# Shaping a minibinder against a hydrogenase maturation protease

The binder covers a surface of the Chromatiaceae hydrogenase maturation protease formed by two helices and a neighbouring loop. One helix mixes small nonpolar side chains with acidic ones, while the other presents aromatic rings and a leucine.

Target sequence: MNIGQATVESAQQQQEQQTEARPLRALVIGYGSPIRGDDALGPLVADRLQEHFGKQPQLSAQPRAQTETPTGAVEVQARHILTAELVDDLARTERVIFVDAAIDTPPGQVRRRRLSPDRTALSTMAHFHDPRELLAWCEALYQRAPEAWLVSGGGAEWGYACYALSETAQQALEPMIAEVMSLIDPT

Starting 64-residue minibinder: PSPRILKYLEKLEYYTFEEIVSFFKDLKKEEPKFFIILFAEFLKKEKEKGSDIDLDELTKRVGQ

Modelled complex:
């Protein structure tokens, strides 16, 4: 019966198209609220990285951008919050760099740290606000997770309806960009 | 949730555990971004209603 054979061939073609989705050598995710002062550091680093790669991003207008490099594809996303669909992006990524602002990082300073999946998150709600929770779901659903890093900048001002970086947070911006760049292309 | 998500969540109420596993395994291969969204919503719904489904075992089975 030719009907069954044609259906199998169509499903195989669709499966091959999905499995040929381009893997990412590096994924940068800058996240934070644009209306809570220095919490905007993460998305602003992402915007600056897009400019560094020769793109002309507009704030909040280009939530993601992908660039080819000699060693593979690099993608940069600017987001307000982390969401569950990121798990698929993580599954096809070798190295992820999360970028945020942290209250526990001294104002104006930059810290980077390796992240591990937090497997206790598998019993929580499906909305993820912690990178380690996303990594745990990636590991559970795809049997792998990217090598993960967090680059945090210390904010000084966190006021609601504050739309500008403090001068202290602005001092962290270039060092944060440098840390992320070194993680994208380590020597 | 989108109308598409709500439609699938309603259909899944009539599935056995093994049918749910098989459905999500197929969806994971065919539409990975929709899979993640729907699976997250399904887990949220089942947890909120106090379902008898072993959600940890489901996640393990779907990930295999």
């Amino acid at each position: 019966m030719n009907i069954g054979q044609a259906t199998v061939e169509s499903a195989q073609q669709q499966q091959e198209q999905q499995t040929e989705a381009r893997p990412l050598r590096a994924l940068v995710i800058g996240y934070g609220s644009p209306i809570r002062g220095d919490d905007a550091l993460g998305p602003l680093v992402a915007d600056r990285l897009q400019e560094h790669f020769g793109k002309q991003p507009q704030l909040s207008a280009q939530p993601r951008a992908q660039t080819e490099t000699p060693t593979g594809a690099v993608e940069v996303q600017a987001r307000h919050i982390l969401t569950a669909e990121l798990v698929d992006d993580l599954a096809r990524t070798e190295r992820v760099i999360f970028v945020d602002a942290a209250i526990d990082t001294p104002p104006g300073q930059v810290r980077r740290r390796r992240l591990s999946p937090d497997r206790t998150a598998l019993s929580t709600m499906a909305h993820f606000h912690d990178p380690r929770e996303l990594l745990a779901w990636c590991e559970a659903l795809y049997q792998r997770a990217p090598e993960a890093w967090l680059v945090s900048g210390g904010g000084a001002e966190w006021g609601y309806a504050c739309y500008a970086l403090s001068e202290t947070a602005q001092q962290a911006l270039e060092p944060m960009i440098a840390e992320v760049m070194s993680l994208i292309d380590p020597t | 949730p989108s109308p598409r998500i709500l439609k699938y969540l309603e259909k899944l109420e009539y599935y056995t555990f093994e049918e749910i596993v098989s459905f999500f395994k197929d969806l994971k291969k065919e539409e990975p971004k929709f899979f993640i969204i729907l699976f997250a919503e399904f887990l949220k719904k089942e947890k909120e209603k106090g379902s008898d489904i072993d959600l940890d075992e489901l996640t393990k089975r779907v990930g295999q």

All structures and outcomes here are computed predictions, untested in the laboratory.

Binder helix 3 supplies most of the starting contacts. Its I36 sits among target A84, E85, V87 and Y142, its F35 and F39 rest on target L141, and its K33 forms salt bridges with target D88 and D89. Each variant is built on and compared with the running best, initially this design.

## I36→V + F39→M + G63→H

The variant I36→V + F39→M + G63→H scores far below the starting design. Valine shortens the side chain facing target A84 and V87, methionine replaces the ring on target L141, and histidine replaces a helix 4 glycine whose backbone hydrogen-bonds to target Q143. Lost packing may contribute, but no reliable pose emerges and the three effects cannot be separated.

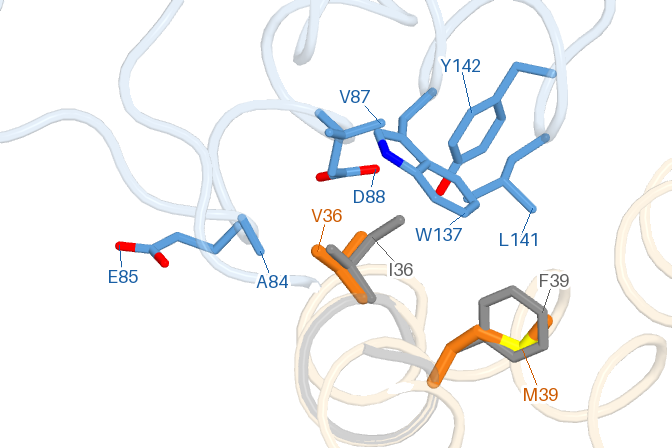
I36→V and F39→M overlaid on the earlier pose near target A84, V87 and L141, with old side chains gray, new ones orange and target residues blue. Dashes in these pictures mark polar contacts in a single prediction; some don't hold up in repeat predictions, and the text doesn't count them.

## F35→Y + A40→F

With F35→Y + A40→F, the modelled interaction gets much weaker. Tyrosine adds a hydroxyl to the ring that lay on target L141, and phenylalanine adds bulk at a helix 3 site without stable contact. Either could disturb the fit, though the binder's placement is too uncertain to tell.

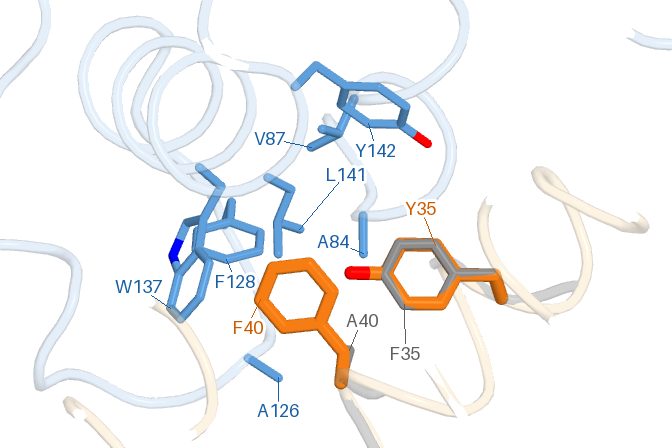
F35→Y and A40→F overlaid on the earlier pose near target F128, W137 and L141.

## I37→F

I37→F is inferior by the score. This helix 3 isoleucine has no persistent target contact and the variant has no dependable pose, so contacts leave the result unexplained.

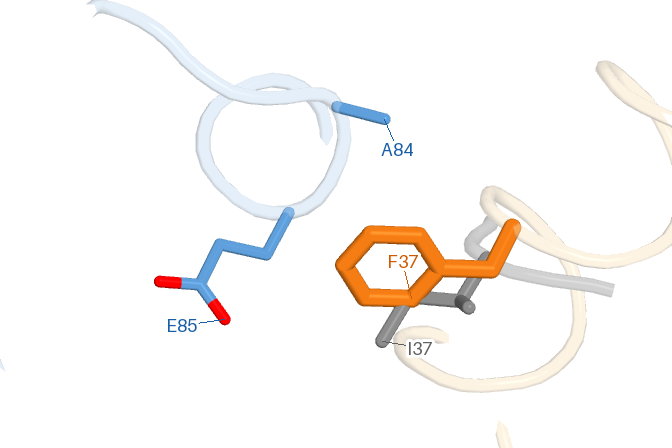
I37→F beside target A84 and E85.

## I36→W + A40→W

The pair I36→W + A40→W is computed to be unfavorable. It puts two large rings a helical turn apart, one replacing the isoleucine nestled against target A84, E85, V87 and Y142. Crowding is plausible, but there is no trustworthy pose to confirm it.

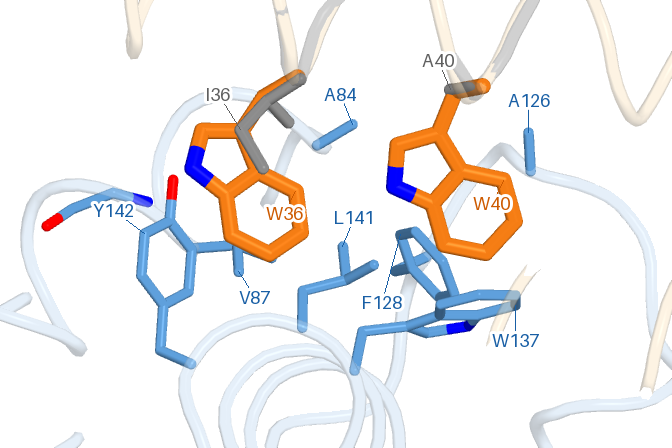
I36→W and A40→W overlaid on the earlier pose near target V87, F128 and W137.

## E31→H

E31→H scores far below the starting design. It removes a negative charge from a binder loop position with no lasting target contact. The variant cannot be placed reliably, and the cause is unclear.

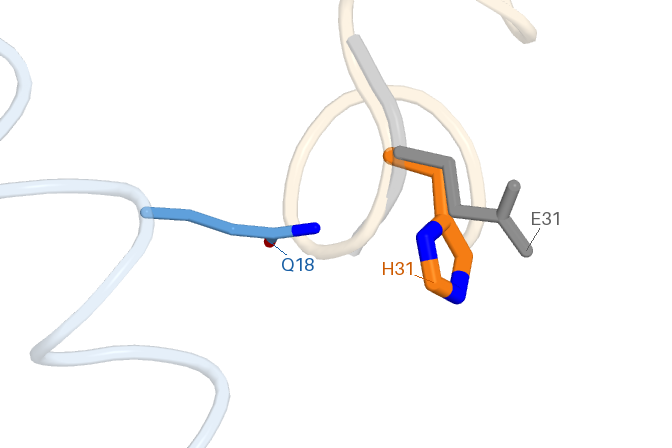
E31→H overlaid on the earlier pose near target Q18.

## I36→L + E46→Q + K47→H

The variant I36→L + E46→Q + K47→H scores far above the starting design and becomes the running best. Binder L36 keeps target A84, E85 and V87, and exchanges Y142 for D88 and W137. Leucine branches farther from the backbone than isoleucine, which may suit the space between the target helices.

Farther along helix 3, H47 lies against target M125, whereas lysine hydrogen-bonded to the backbone of target S123. Binder position 46 has no regular partner before or after, and F39 loses contact with target L141. The gain cannot be assigned to one mutation, and all three carry forward.

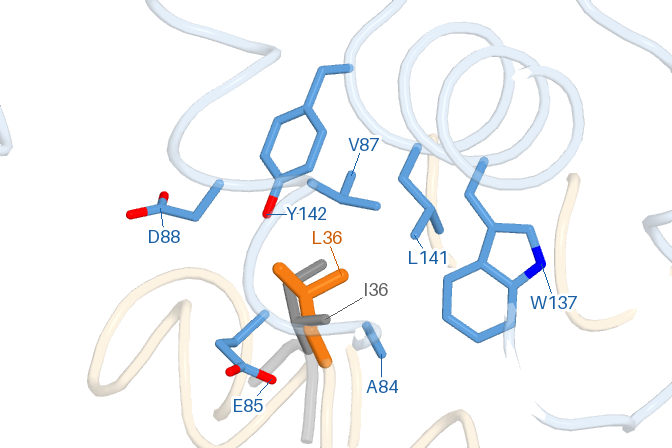
I36→L among target A84, E85, V87, D88 and W137.

## L36→W

L36→W is expected to reduce affinity sharply. Tryptophan retains target A84, E85 and V87 but trades D88 and W137 for F128 and L141. The binder shifts, and its K28 gives up the backbone of target L141 for a salt bridge with D88 and a hydrogen bond to Y142. The ring seems too large for the original arrangement, and the new contacts do not compensate.

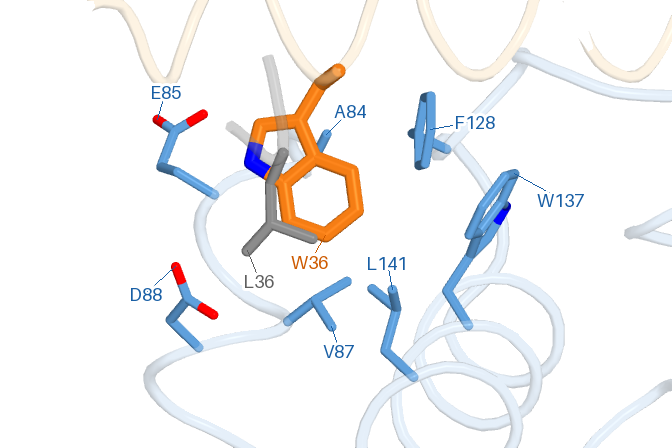
L36→W near target V87, F128, W137 and L141.

## K33→L + K44→G + D56→L

By the score, K33→L + K44→G + D56→L is far inferior. Leucine cannot keep binder K33's salt bridge with target D89. Binder K44 only grazed target M125 and H127, but glycine may destabilize helix 3, while binder D56 made just slight contact with target L122 and S123. Without a credible pose, these causes remain conjecture.

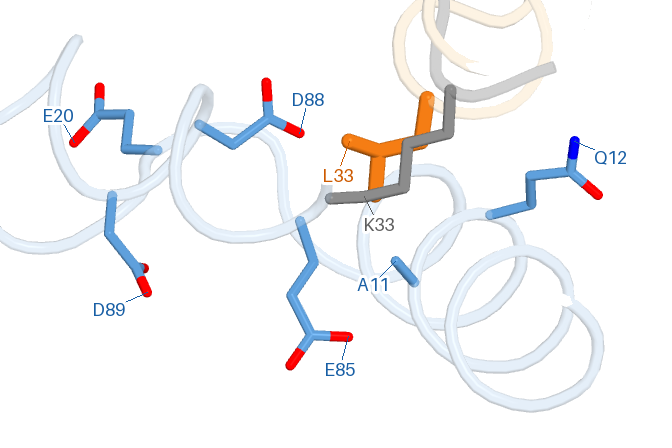
K33→L with target E85, D88 and D89.

## T59→L

T59→L is computed to be favorable and joins the running best. On helix 4, threonine only brushed target A140 and L141, whereas leucine settles against both and reaches L122. All three are nonpolar, so replacing a hydroxyl-bearing side chain with hydrocarbon probably suits this patch.

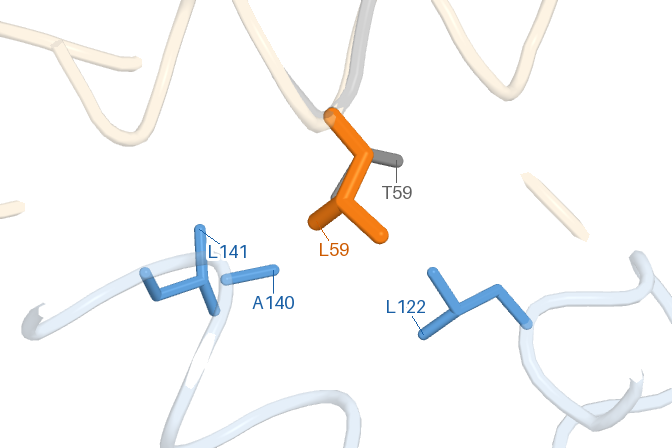
T59→L near target L122, A140 and L141, with the old binder overlaid on the new pose.

## E30→K + D56→F

With E30→K + D56→F, the modelled interaction gets stronger, and both mutations are kept. On helix 2, E30 skimmed target S10, and K30 finds no steady partner. On helix 4, F56 leans on target L122, where aspartate had no stable contact. Binder L55 gains target M125, while binder L36 loses target W137. Covering the loop's nonpolar side chains is a plausible benefit, although neither mutation is tested alone.

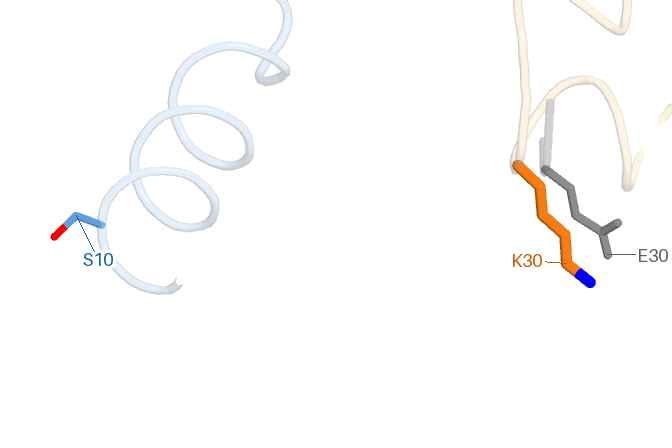
E30→K beside target S10.

## K28→Y + L36→M + L59→Y

The combination K28→Y + L36→M + L59→Y scores far below the running best. It replaces the helix 2 lysine that hydrogen-bonded to the backbone of target L141, along with one leucine against target A84 and V87 and another against L122, A140 and L141. No convincing pose shows which change matters most.

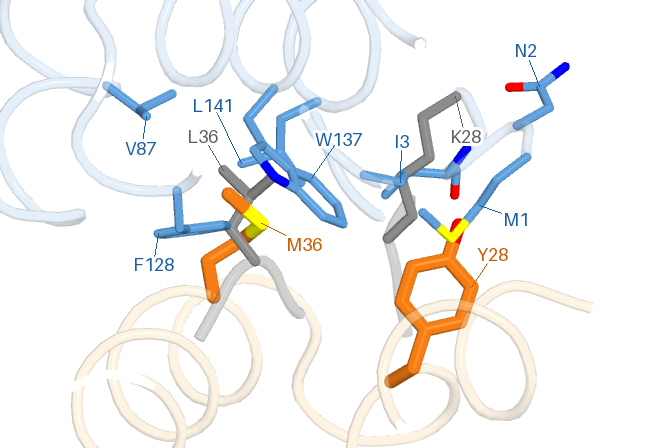
K28→Y and L36→M with target V87, F128, W137 and L141.

## K28→L + L36→I + F56→Y

K28→L + L36→I + F56→Y is computed to be strongly unfavorable. Binder L28 lacks the hydrogen bond to target L141 and hardly reaches Y142. Binder I36 contacts target A84 and W137, losing E85, V87 and D88.

Binder Y56 keeps target L122 and adds A140 and a hydrogen bond to R119. However, the pose moves, and binder K33 loses target E85 and D88. The gains on helix 4 apparently cannot offset the losses on helices 2 and 3.

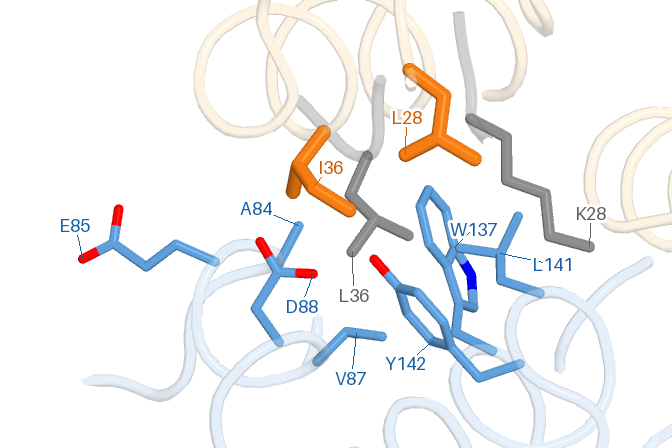
K28→L and L36→I near target A84, W137, L141 and Y142.

## A40→L

A40→L is expected to reduce affinity. In the running best, alanine already touches target W137, and leucine adds F128. Binder F39 moves from target W137 to L141, while binder L59 picks up W137. The extra bulk may disturb the packing around this tryptophan.

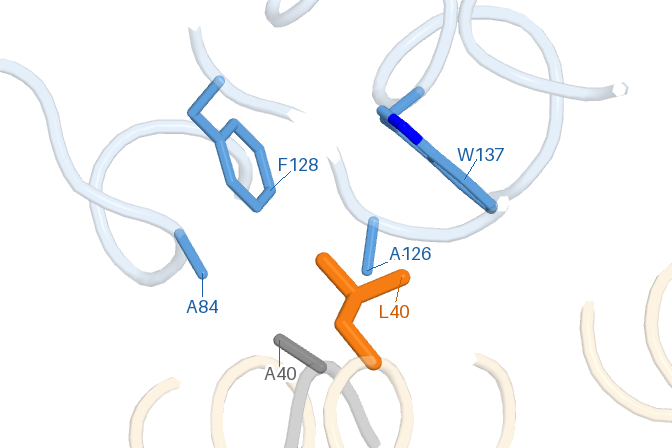
A40→L near target F128 and W137.

## P32→Y + K33→Y + L36→M

The modelled interaction gets far weaker with P32→Y + K33→Y + L36→M. Binder P32 made only glancing contact with target D88 and Y142, but K33 paired with target D88 and D89, and L36 fitted against the same helix. Removing the positive charge may be costly, though the pose is unresolved and the other mutations could contribute.

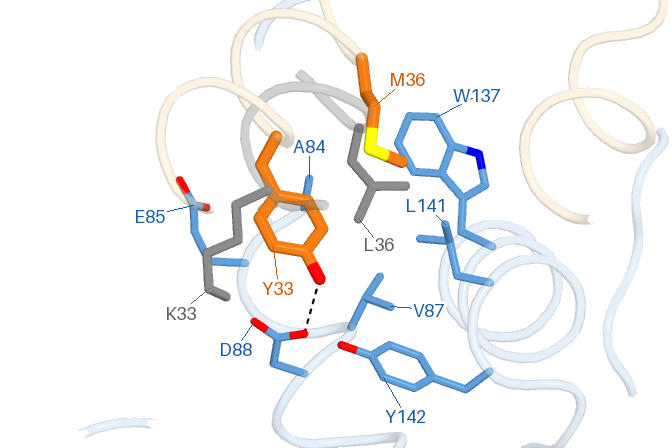
K33→Y and L36→M near target E85, V87 and D88.

## K28→H

K28→H scores below the running best. Histidine stays against target Y142 and hydrogen-bonds to it, but the bond to the L141 backbone disappears. Binder K33 also loses target E85 and D88, although binder L36, K44 and F56 gain contacts. Lysine's longer reach may help preserve the polar contacts on both target helices.

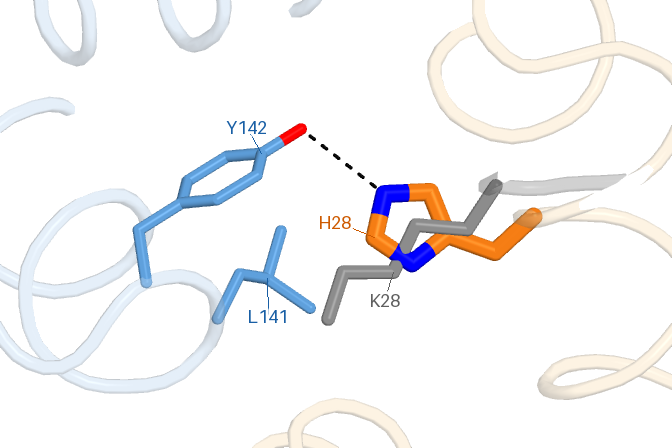
K28→H beside target L141 and Y142.

## L36→R

L36→R is far inferior by the score and yields no reliable pose. Target E85 and D88 might seem inviting to arginine, but leucine also contacted nonpolar A84 and V87. A long, charged side chain probably fits poorly there.

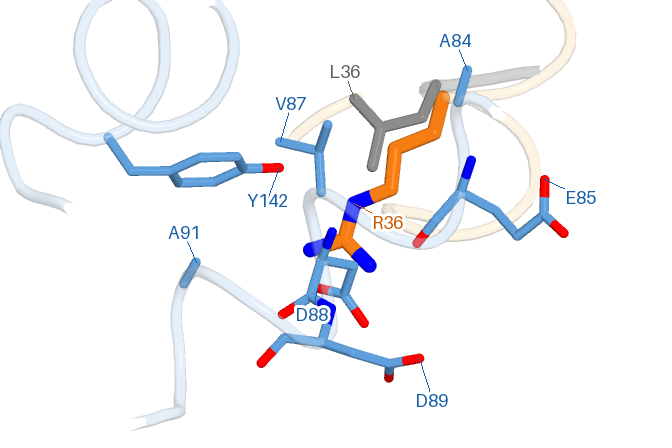
L36→R overlaid on the earlier pose near target A84, E85, V87 and D88.

## L59→I

L59→I is superior by the score and enters the running best. Isoleucine only lightly touches target L122, S123, T124, A140 and L141, so its own packing does not explain the gain. Elsewhere, binder L36, L43 and K44 gain target W137, T124 and A126 respectively, while binder A40 loses W137 and binder L55 loses M125. The differently branched, still nonpolar side chain may let its neighbours settle better.

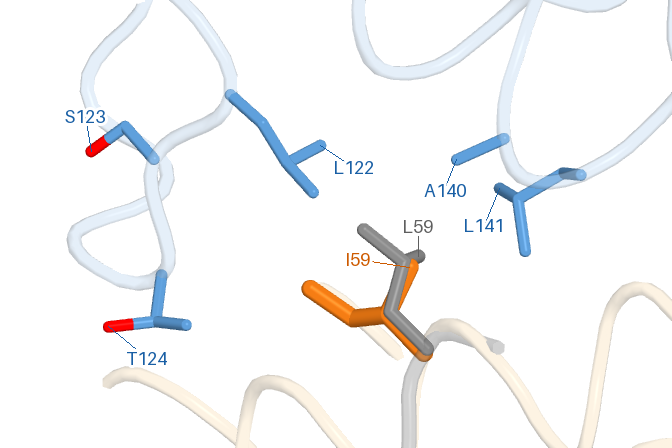
L59→I near target L122, T124, A140 and L141.

## The resulting design

The overall best carries E30→K + I36→L + E46→Q + K47→H + D56→F + T59→I. It scores far above the starting design, and its interface is predicted with confidence.

Final sequence: PSPRILKYLEKLEYYTFEEIVSFFKDLKKKEPKFFLILFAEFLKKQHEKGSDIDLFELIKRVGQ

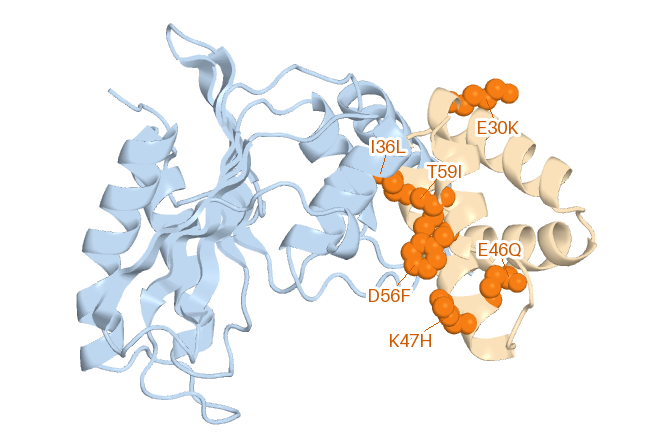
The final complex, with the target pale blue, the binder pale orange and side chains that differ from the start as orange spheres.

## What this target wants from a binder

The predictions favor a nonpolar centre of well-matched size. Binder L36 spans target A84, V87 and W137, supported by binder F39 and L43 on W137 and binder F35 and V62 on target L141. Tryptophan or arginine at binder position 36 is strongly disfavored, and every variant enlarging binder A40 scores lower.

Around that centre, the favored designs keep two lysines: K28 for the backbone of target L141, and K33 for acidic D88 and D89. Only K28 is tested alone.

Toward the target loop, the predictions prefer an aliphatic residue at binder position 59, with isoleucine above leucine and leucine above threonine. In the final model, binder F56 covers target L122 and T124, and binder H47 hydrogen-bonds to T124 while resting on M125, though both arrive alongside other mutations. Overall, the predictions argue against adding central bulk or giving up the lysine contacts, even when new contacts appear in exchange.